# Shaping a minibinder for phosphotransferase system protein IIA

Our target was protein IIA of the bacterial phosphotransferase system, a family of proteins that relay phosphoryl groups. The site was largely helical, with neighbouring loops and a strand, and it mixed hydrophobic side chains with charged ones.

The target sequence: MTITRFLLPEDIVADLMSRKKEEVLAELAARIELRQPEIGRAELLKILLERERLGSTGIGDGVAIPHGKVKNAKELMLVFGRSLAGVDFNSLDGRPAQLFFLLVAPDQAVGEHLKMLARISRILKDSTTRKRLLDAPDAATVYNVIKEQDSSY

The starting binder, 92 residues long: SKQEALELLKQLLRDAEAARAFIKKNRKEEPGSADVAVQFFIVNNFIEDLRDLIAKSGGLTEATARRYHREVLEQFEELVEETEEYVRRKAQ

Every structure and binding outcome here was computed, and none was measured.

In the starting model, the binder's second helix lay across target residues L114, L117, A118 and S121, while its third helix reached target V110, K115 and R122. Each trial made one or more swaps in the working design, meaning the best so far, and was compared with it.

## Helix 2 and the middle of the site

Trial 1 swapped V to K at position 38, where the valine rested against target S121 and K125. With this swap present, the binder's hold was predicted to loosen sharply. No reliable pose emerged. A long, positive side chain probably fitted poorly in a valine's space beside the target's own lysine.

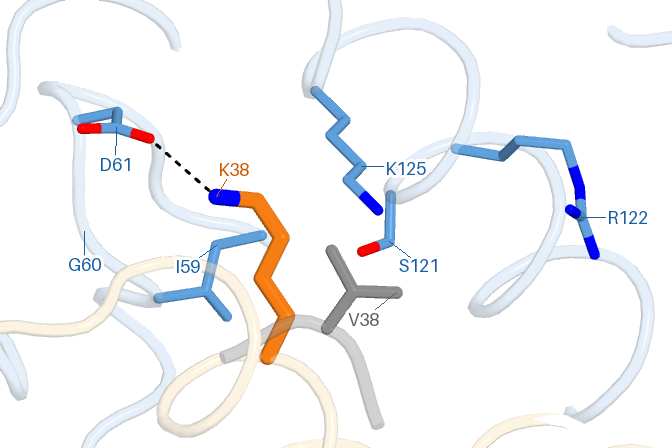
V to K at position 38 near target S121, R122 and K125, with the old side chain gray, the new one orange and target residues blue. Throughout, dashed lines are the polar contacts of just the one model drawn; a bond that most other predictions lack is treated as absent in the text.

Trial 2 swapped E to I at position 48, whose glutamate only grazed target L54. Predicted affinity fell far below that of the working design. The isoleucine did pack against L54, but binder D49 lost its packing on target L114, and binder E82 its packing on target R122. The local gain may have come at the expense of the fit elsewhere.

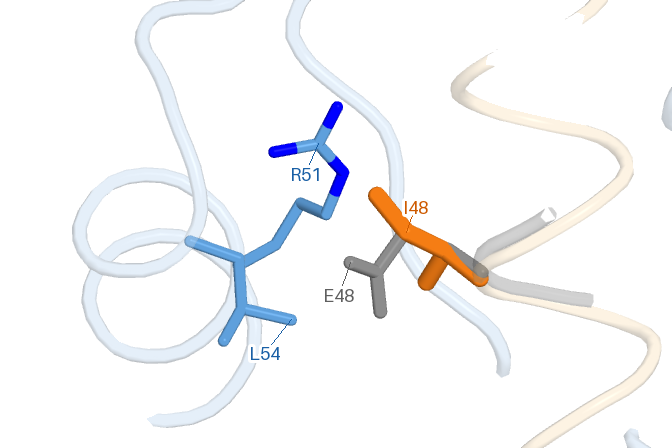
E to I at position 48, beside target R51 and L54.

Trial 3 swapped D to A at position 49. The aspartate had formed a salt bridge with target K69 and leaned on target L114. The variant was classed as enhancing predicted affinity and became the working design. Alanine kept the L114 contact, although the salt bridge went, as did the contact of binder F41 with target T57. Holding a charge against a leucine may have cost more than the salt bridge repaid.

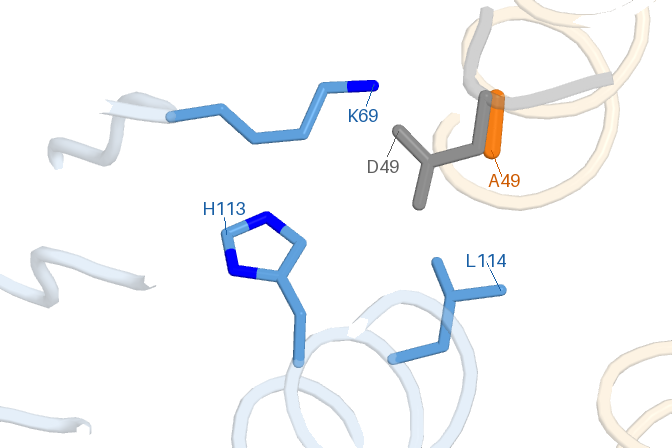
D to A at position 49, with target K69, H113 and L114.

Trial 4 returned to E to I at position 48, now with alanine next door and the glutamate still just brushing target L54. Our model suggested that the swap enhanced recognition, and it was carried forward. Isoleucine again packed on L54, this time with no contacts lost elsewhere. The same swap had given opposite outcomes, so its value apparently depended on the neighbour at position 49.

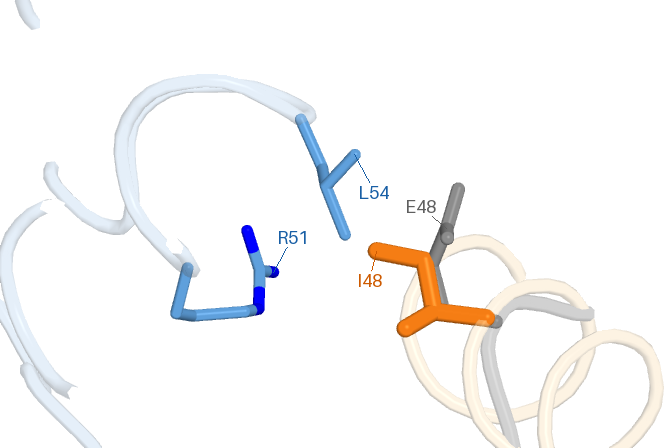
E to I at position 48, shown with target R51 and L54.

Trial 5 swapped N to D at position 45, where the asparagine hydrogen-bonded to target R51 and H67 and lay against L117. The computed binding call was a heavy loss, and the binder could not be placed with confidence. Aspartate has nearly the same shape, but its charged side chain cannot donate a hydrogen bond. This spot probably needed the neutral amide, even with an arginine nearby.

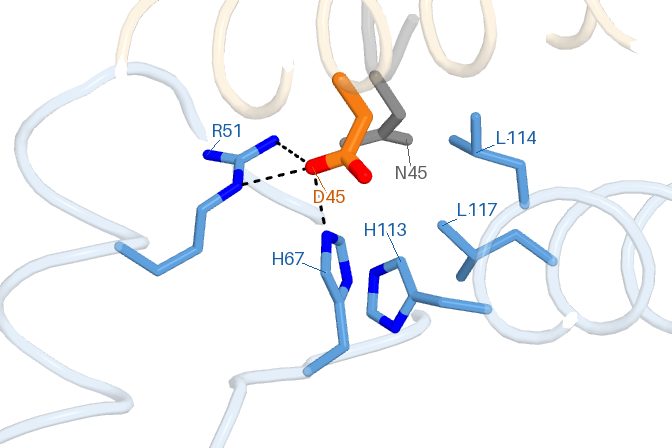
N to D at position 45, among target R51, H67 and L117.

## Helices 2 and 3 along the target's helix

Trial 6 combined F to M at position 46, R to N at position 67 and V to W at position 72. Binder F46 and V72 both pressed on target L114, while R67 skimmed target Q108. For binding, the set was predicted to be strongly detrimental. The tryptophan reached target G111 and L114, but the methionine scarcely met L114, and the asparagine only brushed target V110. Binder A34 and L53 lost their packing, and binder E71 lost a hydrogen bond to the target's G111 backbone. The bulky tryptophan may have wedged the surfaces apart, though no swap was tested alone.

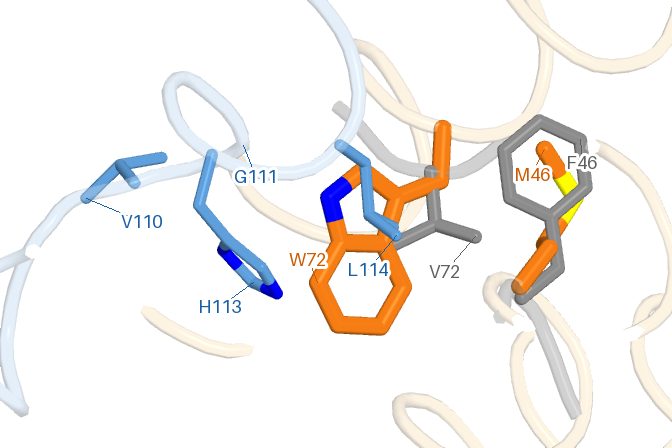
V to W at position 72 and F to M at position 46, with target V110, G111 and L114.

Trial 7 swapped N to Y at position 44, Y to K at position 68 and E to W at position 71. Binder N44 lightly touched target R51. Binder Y68 packed against target Q108 and V110 and hydrogen-bonded to the Q108 backbone, while binder E71 bonded to the backbone of target G111. With these swaps, the hold was expected to weaken greatly, and no dependable pose remained. Removing the groups that made those backbone bonds was one plausible cause.

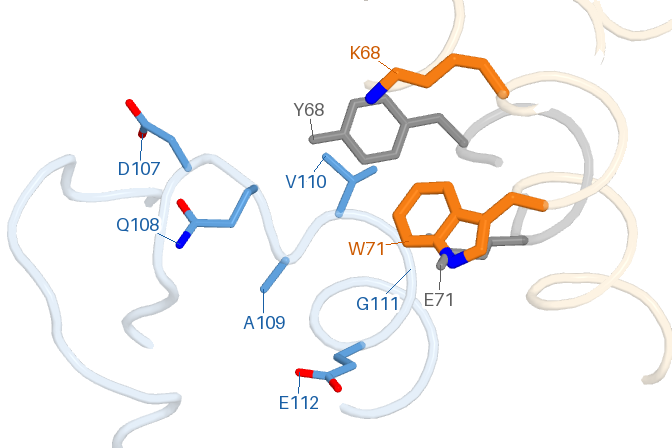
E to W at position 71 and Y to K at position 68, near target Q108, V110 and G111.

Trial 8 swapped V to D at position 38, revisiting the valine against target S121 and K125. Modelled affinity declined steeply from the working design, and the pose was uncertain. An acid might have seemed a natural partner for K125, but both charges had now fared badly here, suggesting that compact, nonpolar packing mattered more.

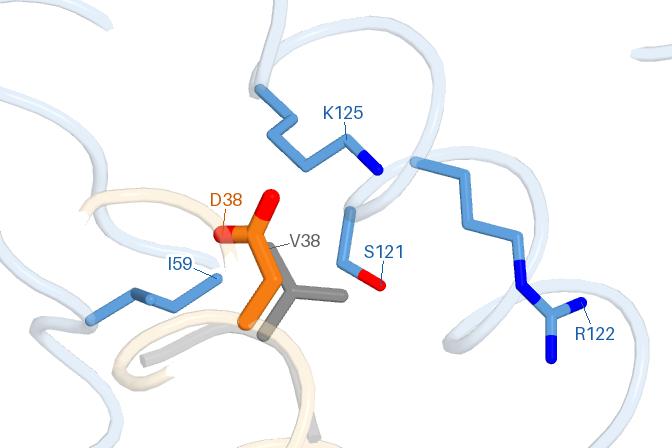
V to D at position 38, laid onto the earlier design's pose, with target I59, S121, R122 and K125.

Trial 9 swapped A to L at position 65, a helix 3 residue without lasting target contact. The prediction classed it as affinity-neutral, and it was not kept. Leucine made no steady contact either, so its extra bulk presumably had nothing on the target to cover.

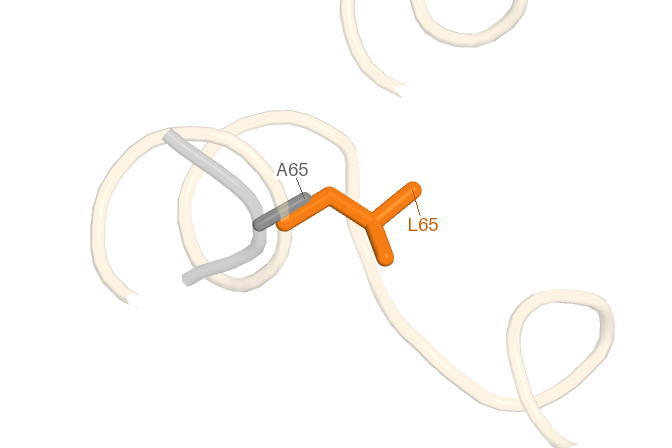
A to L at position 65, with no target residue close enough to draw.

Trial 10 swapped F to R at position 40, A to S at position 49 and L to E at position 53. The old residues, all on helix 2, sat against target L92, L114 and V110, respectively. Our model suggested that the combination severely hindered recognition, and it gave no trustworthy pose. Each swap put a polar or charged group opposite a hydrophobic partner, a likely penalty that could not be divided among them.

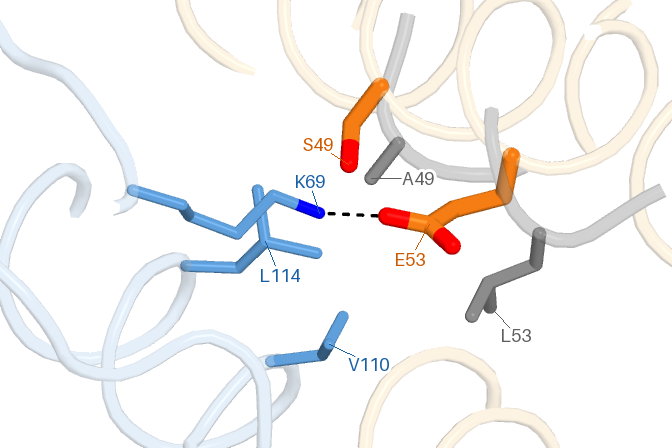
A to S at position 49 and L to E at position 53, with target K69, V110 and L114.

Trial 11 swapped F to L at position 40, F to I at position 46 and L to I at position 53, whose target partners were again L92, L114 and V110. The computed binding call was a gain, and all three entered the working design. Binder I46 still packed on L114, while L40 and I53 only grazed their partners. These aliphatic side chains may have let the helix settle more comfortably, but the contacts did not explain the gain or single out a swap.

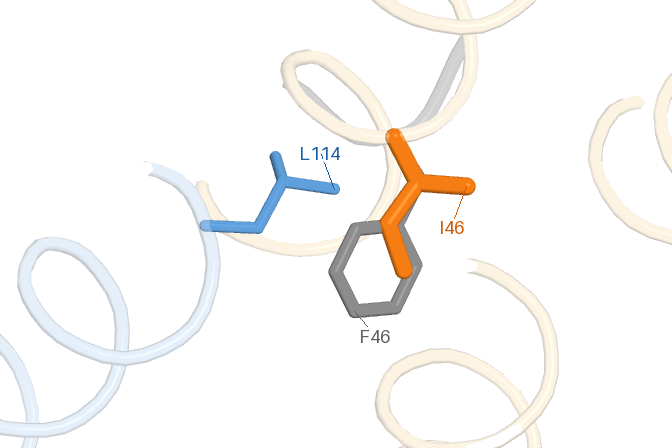
F to I at position 46, beside target L114.

Trial 12 swapped I to Y at position 46, R to T at position 67 and E to Y at position 71. The isoleucine had rested on target L114, the arginine had brushed target Q108, and the glutamate had bonded to the target's G111 backbone. For binding, the set was predicted to be very harmful. The tyrosines kept the packing on L114 and G111, but the backbone bond vanished and the threonine made no steady contact. Binder F41 traded target S121 for T57, and binder A34 and Y68 lost packing on target K125 and Q108. The missing bond and added bulk may both have contributed.

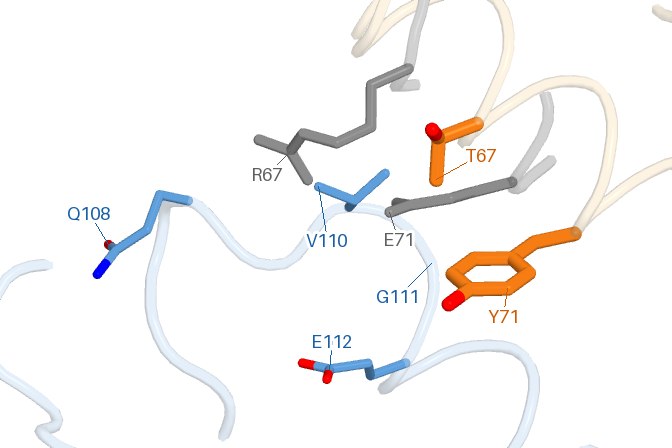
E to Y at position 71 and R to T at position 67, near target Q108, V110 and G111.

## The far end of helix 3

Trial 13 swapped E to R at position 81, which had no stable contact with the target. With arginine present, the hold was predicted to stay about the same, and the glutamate was retained. The arginine found no partner either, which probably explained why reversing the charge mattered so little.

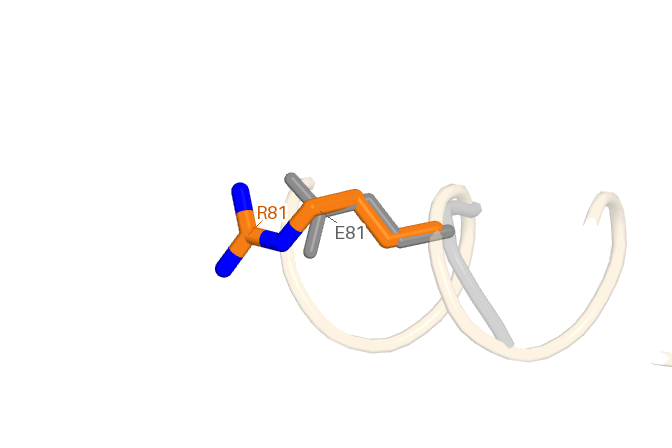
E to R at position 81, with no target residue within drawing range.

Trial 14 swapped Y to F at position 86, also out of steady contact. Computed affinity showed no real departure from the working design, which stayed as it was. Phenylalanine remained clear of the target, so the lost hydroxyl had apparently contributed little to the interface.

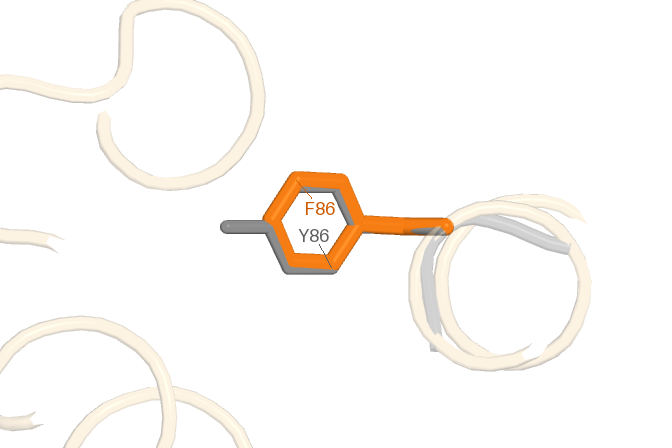
Y to F at position 86, with no target residue near enough to show.

## Helix 2 and the loop before it

Trial 15 swapped I to Y at position 48, where isoleucine packed on target L54. The variant was classed as neutral for predicted affinity, so isoleucine stayed. Tyrosine lay against target R51 and L54 and hydrogen-bonded to the L54 backbone. The added contacts brought no clear benefit, perhaps because stripping water from the hydroxyl offset them.

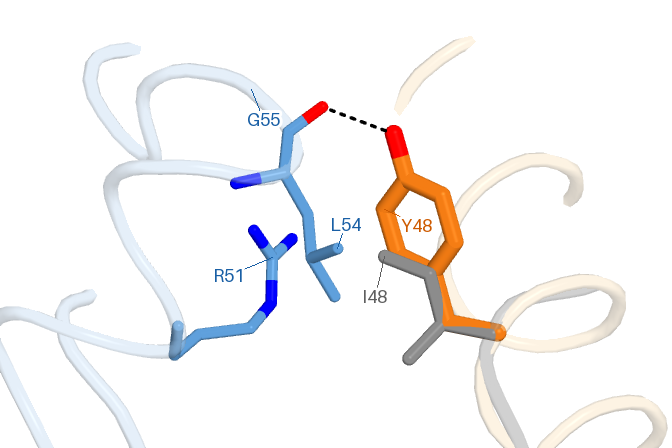
I to Y at position 48, with target R51, L54 and G55.

Trial 16 swapped F to M at position 41, I to T at position 48 and R to L at position 67. The phenylalanine nestled among target I59, I65, H67, L117 and S121, the isoleucine met target L54, and the arginine grazed target Q108. Our model suggested that recognition was greatly impaired. Methionine lost touch with H67 and S121, and neither threonine nor leucine held a contact. Thinner packing at positions 41 and 48 was the likely cause, though their shares were unknown.

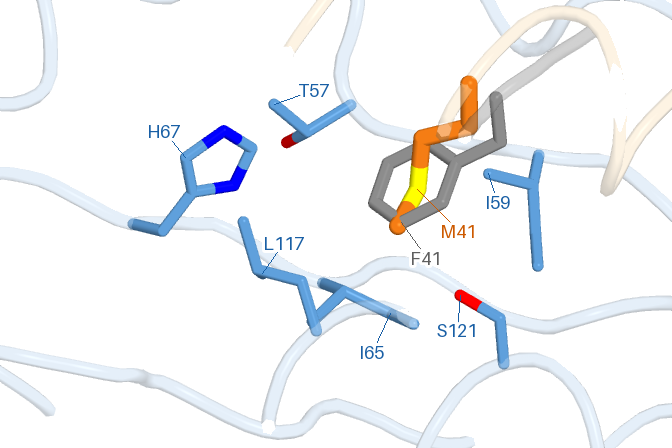
F to M at position 41, among target I59, I65, H67, L117 and S121.

Trial 17 swapped E to D at position 30, a loop residue with no persistent target contact. The computed binding call was essentially no change, and the swap was left out. Aspartate also stayed free of the target. Binder R27 gained a hydrogen bond to the backbone of target L92, apparently with little net effect.

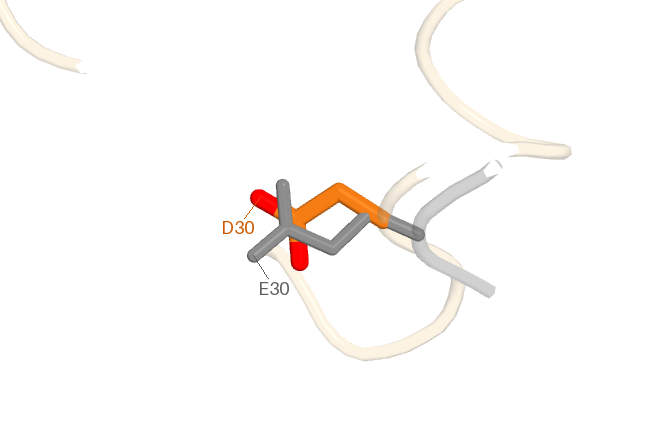
E to D at position 30, with no target residue close enough to appear.

## The whole interface

The best design came from trial 11 and was predicted to bind far better than the start. It carried D to A at position 49, E to I at position 48, F to L at position 40, F to I at position 46 and L to I at position 53.

Its sequence: SKQEALELLKQLLRDAEAARAFIKKNRKEEPGSADVAVQLFIVNNIIIALRDIIAKSGGLTEATARRYHREVLEQFEELVEETEEYVRRKAQ

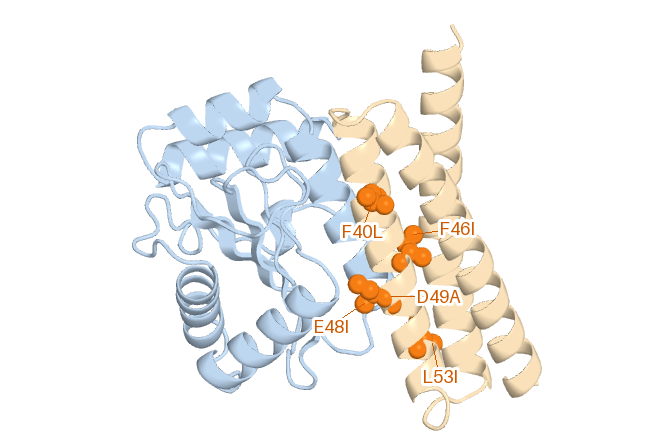
The final complex, with the target pale blue, the binder pale orange and side chains that differ from the start as orange spheres.

So what did this target want? The predictions favored a mostly nonpolar face on binder helix 2: a compact valine at 38, a phenylalanine at 41 against target I59, I65 and L117, and an isoleucine at 42 on target A118. Within that face, they favored a neutral asparagine at 45 for target R51 and H67. Target L114 was best served by alanine at 49 and, as part of a combined swap, isoleucine at 46. With that alanine present, isoleucine or tyrosine at 48 suited target L54.

Around this core, the favored design kept binder V72 and Q75 against target L114, Y68 and E71 bonded to the target's backbone, and the acids D35, E78 and E82 paired with target K125 or R122. The predictions argued against charge at 38 and aspartate at 45 or 49. Less certainly, since those swaps came in groups, they also disfavored bulky new aromatics at 71 and 72, and polar replacements facing target L92, V110 and L114.